# Designing a minibinder against a bacterial histidine phosphatase

The binder covers a largely helical surface of its target, a bacterial histidine phosphatase family protein. Hydrophobic side chains lie among charged ones there, with loops and a stretch of strand at the edges. The structures and binding outcomes described here all come from computation, and none is a laboratory measurement.

The target sequence is: MKELCLVRHAKSSWKYPKLDDFERPLNKRGQKNAPFMGKILHQLEFTPDLIITSPASRAAMTARIFAFEIKYPLESILYLSSVYESNERNLIQLLRELDDNLEKIMLVGHNPALTHLANNIGDYPISNLPTSGVFCVALGITSWSGIKNNAGKLKYFEFPKKHA

The 78-residue starting binder is: HDLLYYYLFIVHGAKNEKVFDEAFEGLFEKISKKFGISEEEIKERARKLVKEVKKEGYDLEKITEKEAKKIAKKLGII

Each candidate makes one replacement in the running best and is compared with it.

## Candidate 1

What does Y to R at position 5, in the binder's first helix, do? The predicted effect is positive, and this becomes the running best.

The tyrosine packs on target F68 and L74. Arginine gives up L74 but still lies against F68 and hydrogen bonds to its backbone. That bond may explain the gain, though it comes with costs: R5 sits near the like charge of target K71, binder H1 loses its own packing and hydrogen bond with F68, and binder K18 loses a salt bridge to target E23.

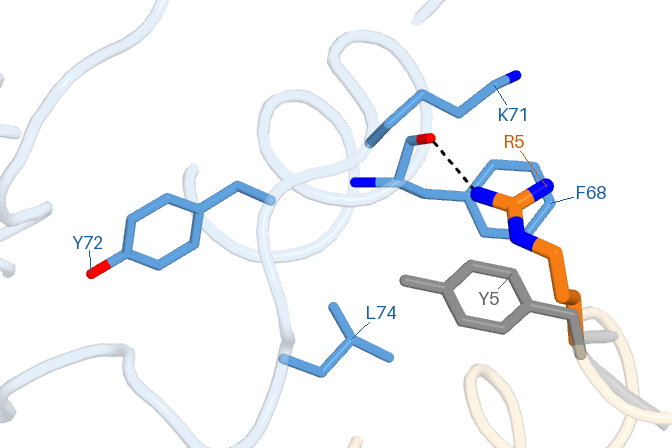
Y to R at position 5 beside target F68, K71 and L74, with the old side chain gray, the new one orange and target residues blue. Throughout, dashed lines are the polar contacts of just the one model drawn; only those that persist from model to model count as bonds in the text.

## Candidate 2

How does H to W at position 12, further along that helix, fare? It is predicted to destabilize the complex severely.

The histidine rests against target L74 and E75. With tryptophan, no reliable binding pose emerges, perhaps because the double ring is too large for the space.

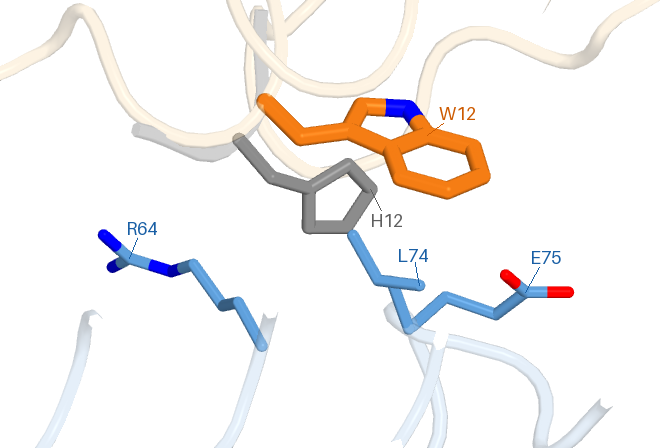
H to W at position 12, with target R64, L74 and E75.

## Candidate 3

What follows from Y to S at position 6, also in the first helix? The predicted effect is strongly negative.

Tyrosine packs on target F68, which serine hardly reaches, and binder L8 loses its packing on target L74. A new salt bridge from binder E22 to target K15 does not make up the difference, suggesting that the ring matters for seating this helix.

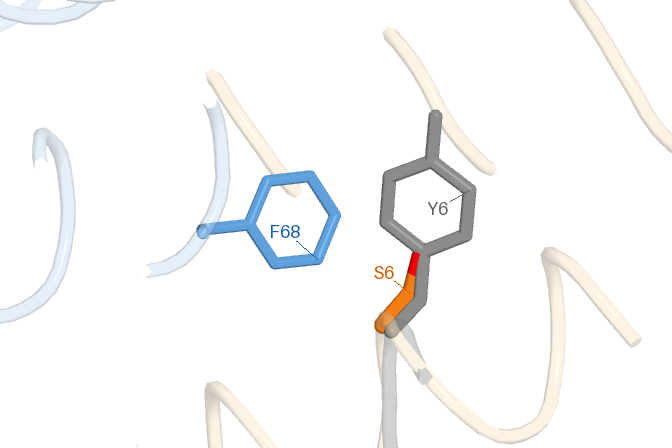
Y to S at position 6, with target F68.

## Candidate 4

What about T to R at position 64, in a binder loop? This replacement is predicted to destabilize the complex greatly.

Threonine packs on target E75. Arginine could in principle pair with that acid, yet the candidate has no dependable pose. The long side chain may not fit where the short one does.

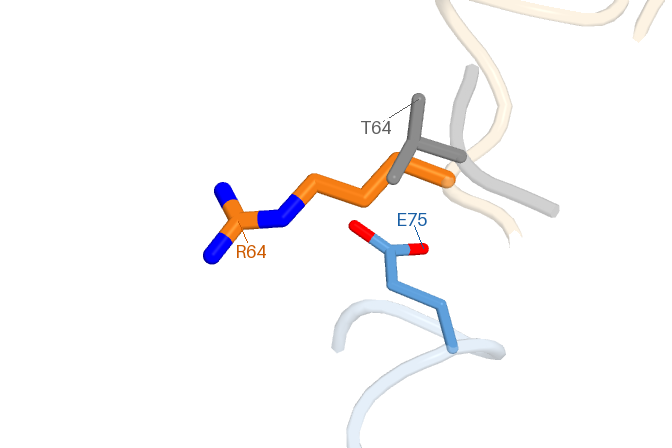
T to R at position 64 near target E75, with the variant laid onto the earlier design's pose.

## Candidate 5

How does the complex respond to F to P at position 24, in the binder's second helix? The predicted effect is negative by a wide margin.

Phenylalanine packs on target M61, whereas proline meets target P35 and I65. Binder D21 and E25 gain hydrogen bonds to target Q31, and E25 packs on target K32. However, binder L8, F9 and V19 lose their packing on target L74, M61 and Y16, respectively. Proline probably reshapes the helix and shifts the binder off its hydrophobic supports.

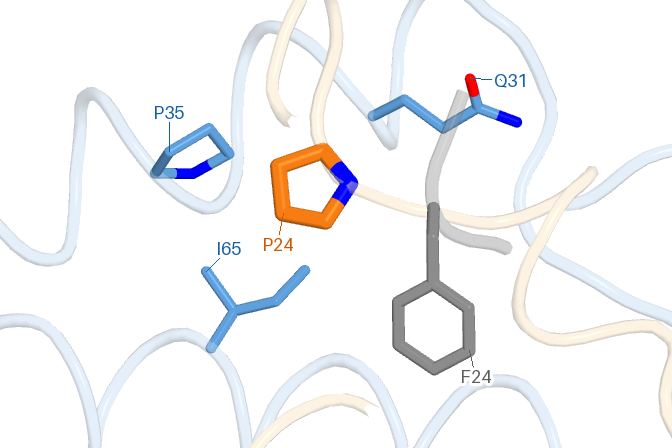
F to P at position 24 with target Q31, P35 and I65, the old binder laid onto the new pose.

## Candidate 6

What comes of G to Y at position 13, in the first helix? It is predicted to destabilize the complex sharply.

Glycine only grazes target M61 and R64, and tyrosine leaves the binder without a credible pose. The helix may pass too close to the target here to admit a ring.

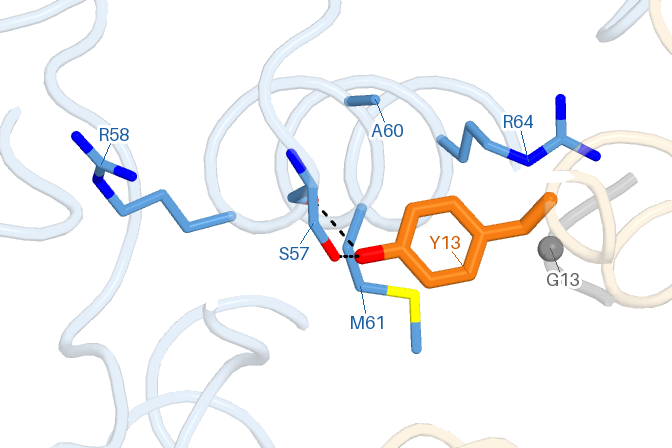
G to Y at position 13, with target residues including M61 and R64.

## Candidate 7

How does H to S at position 12 compare with the running best? Its predicted effect is heavily negative.

Histidine's packing on target L74 and E75 gives way to faint contact with R64 and L74, and binder F9 comes off target M61. Since both a larger and a smaller residue fare badly, histidine seems well sized for this spot.

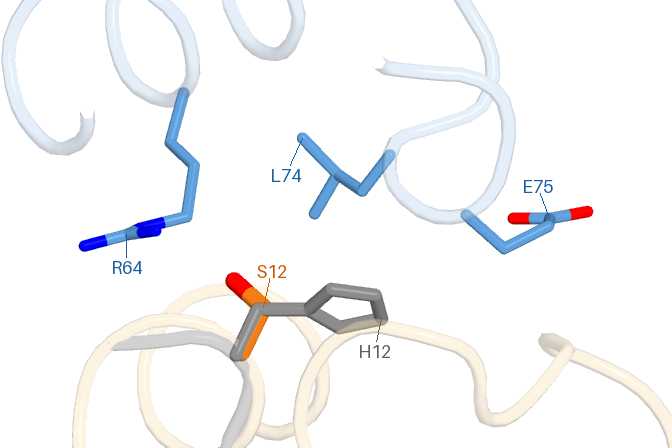
H to S at position 12, with target R64, L74 and E75.

## Candidate 8

What happens with Y to K at position 6? The replacement is predicted to destabilize the complex considerably.

Despite its length, lysine only brushes target F68, where tyrosine packs. As with serine, binder L8 loses target L74. A flexible chain appears to be no substitute for a flat ring.

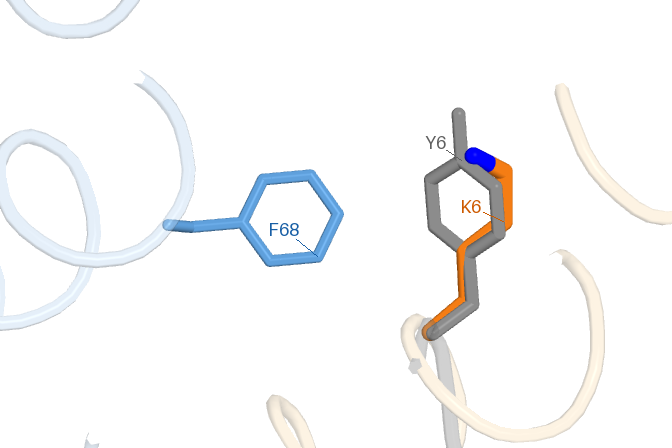
Y to K at position 6, with target F68.

## Candidate 9

What does G to V at position 26, in the second helix, bring? It is predicted to stabilize the complex, and the running best now carries both R5 and V26.

Glycine makes no lasting target contact. Valine packs on target K28, Q31 and K32, and its backbone hydrogen bonds to Q31, as the backbone of binder E25 now does too. These polar target residues have hydrocarbon stems, which likely give a small hydrophobic side chain something to rest on.

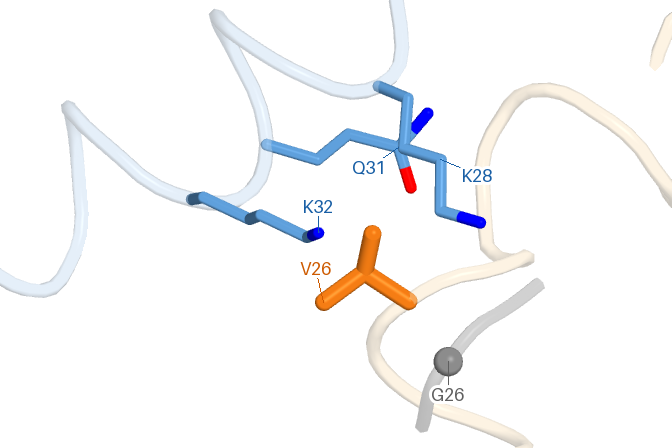
G to V at position 26, with target K28, Q31 and K32.

## Candidate 10

What is the result of H to M at position 1, the binder's N-terminus? The predicted effect is neutral, so the running best stays.

Histidine has had no persistent target contact since R5 arrived, and methionine makes none either, which fits the lack of change.

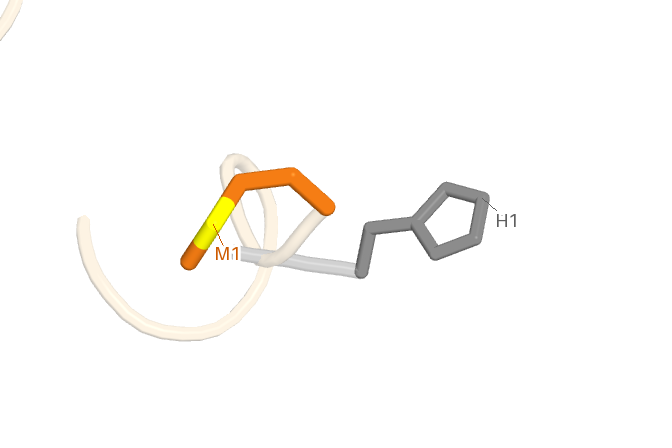
H to M at position 1, with no target residue close enough to be drawn.

## Candidate 11

How does I to L at position 63, in a binder loop, turn out? The predicted effect is negligible, and isoleucine is retained.

Both residues only skim target E75. Exchanging similar hydrophobic side chains at the fringe apparently changes little.

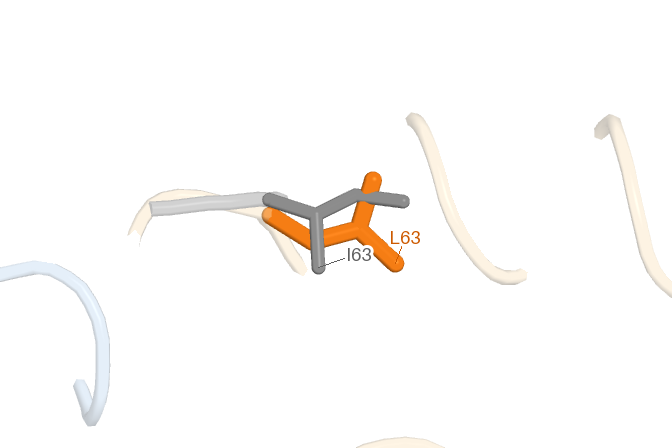
I to L at position 63, with no target residue near enough to appear.

## Candidate 12

Where does A to P at position 23, in the second helix, lead? It is predicted to destabilize the complex substantially.

Alanine lightly touches target Q31 and M61. Proline packs on target P25 and makes a backbone hydrogen bond to Q31, while binder E17 gains a salt bridge to target R64. In exchange, binder V19 loses P25, and binder E22 loses its hydrogen bonds to target S13 and Q31. The rigid proline seems to displace neighbors whose contacts are worth more.

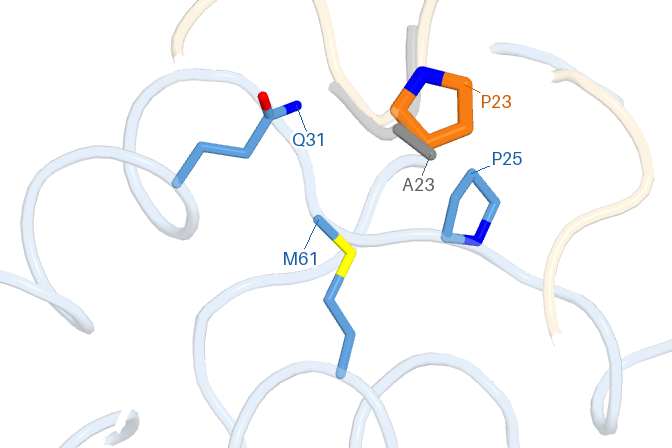
A to P at position 23, with target P25, Q31 and M61.

## Candidate 13

What is the effect of F to K at position 9, in the first helix? The predicted effect is steeply negative.

Phenylalanine nestles among target M61, R64, I65, F68 and L74. With lysine, no trustworthy pose is found. Burying a positive charge in this mostly hydrophobic patch, next to an arginine, is probably too costly.

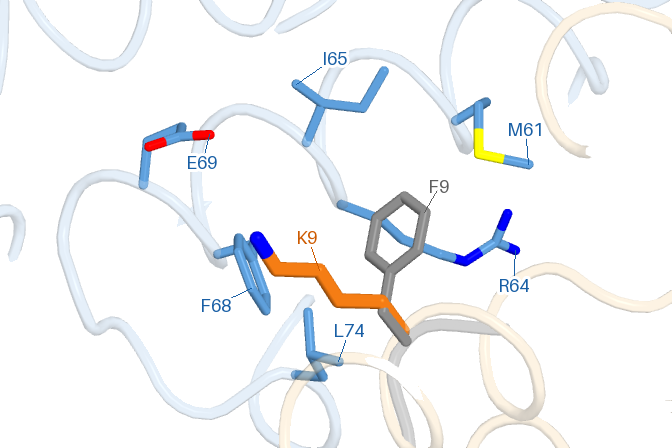
F to K at position 9 among target M61, R64, I65, F68 and L74, with the variant laid onto the earlier design's pose.

## Candidate 14

How does K to D at position 62, in a binder loop, perform? It is predicted to destabilize the complex to a large degree.

Lysine has glancing contact with target E75 and I77, and aspartate with E75 alone. These contacts do not explain so large a loss, though placing an acid near E75 may create repulsion.

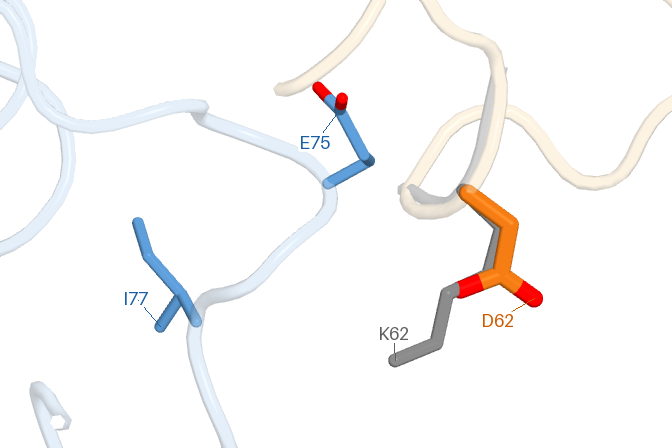
K to D at position 62, with target E75 and I77.

## Candidate 15

What does G to N at position 13 yield? The predicted effect is very negative.

Asparagine packs on target M61 and R64, which glycine scarcely meets, and hydrogen bonds to R64. But binder H12 loses target E75, and binder E61 loses target Y79. Together with the tyrosine result, this suggests that added bulk here pushes the surrounding interface apart.

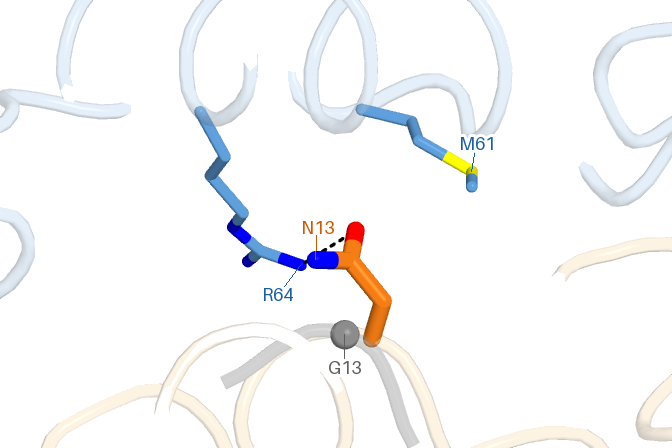
G to N at position 13, with target M61 and R64.

## Candidate 16

What comes of F to L at position 9? The predicted effect is positive, and L9 joins R5 and V26 in the running best.

Leucine keeps phenylalanine's packing on target M61, R64, F68 and L74 and drops I65. The contacts alone do not explain the gain, but a smaller side chain that is still hydrophobic may settle more comfortably.

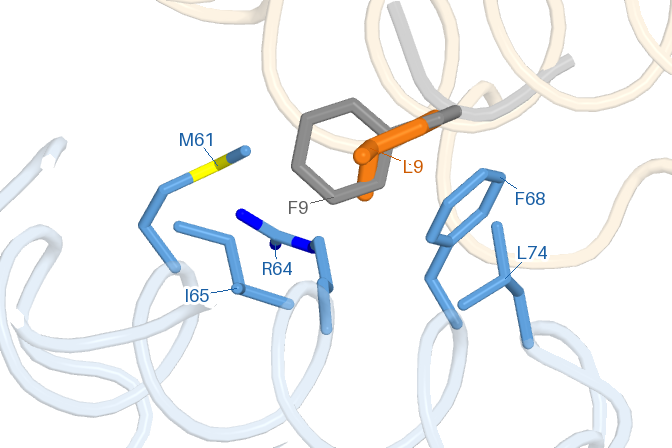
F to L at position 9, with target M61, R64, I65, F68 and L74.

## Candidate 17

How does L to W at position 9 fare? It is predicted to destabilize the complex, so leucine stays.

Tryptophan packs on target I65 and F68 but gives up M61, R64 and L74. Binder H12 loses a backbone hydrogen bond to target R64, and binder F24 comes off M61, although binder K30 gains a salt bridge to target E69. The large ring probably cannot sit as leucine does.

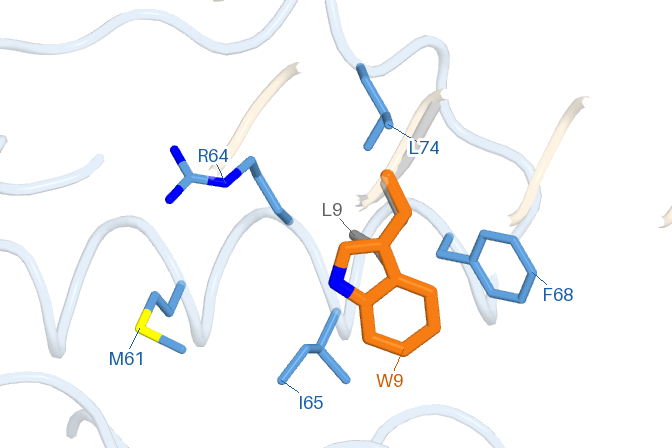
L to W at position 9, with target M61, R64, I65, F68 and L74.

## What this target wants from a binder

The best design overall is candidate 16, which carries Y to R at position 5, F to L at position 9 and G to V at position 26. Its modelled interface is confident, and its predicted binding is far better than the starting binder's.

Its sequence is: HDLLRYYLLIVHGAKNEKVFDEAFEVLFEKISKKFGISEEEIKERARKLVKEVKKEGYDLEKITEKEAKKIAKKLGII

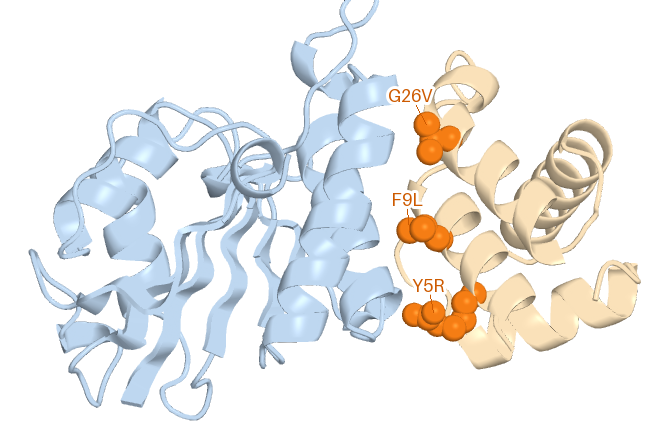
The final complex, with the target pale blue, the binder pale orange and side chains that differ from the start as orange spheres.

The predictions favor a first helix fitted closely to target M61, R64, F68 and L74. Binder position 9 does best with a medium hydrophobic side chain, leucine. Position 6 favors tyrosine's ring against F68, and position 5 an arginine that reaches the F68 backbone. Histidine suits position 12, and glycine position 13.

In the second helix, the predictions favor keeping binder F24 on target M61 and placing valine at position 26 against target K28, Q31 and K32. Binder E22 supplies hydrogen bonds to target S13, Y16 and Q31, though it is never varied. In the loop near target E75, lysine at 62 and threonine at 64 are preferred to the alternatives tried, while positions 1 and 63 tolerate their replacements.

The predictions argue against lysine or tryptophan at binder position 9, serine or lysine at 6, a much larger or smaller residue at 12, added bulk at 13, proline at 23 or 24, aspartate at 62 and arginine at 64. They tend to favor new contacts that leave the existing packing largely intact.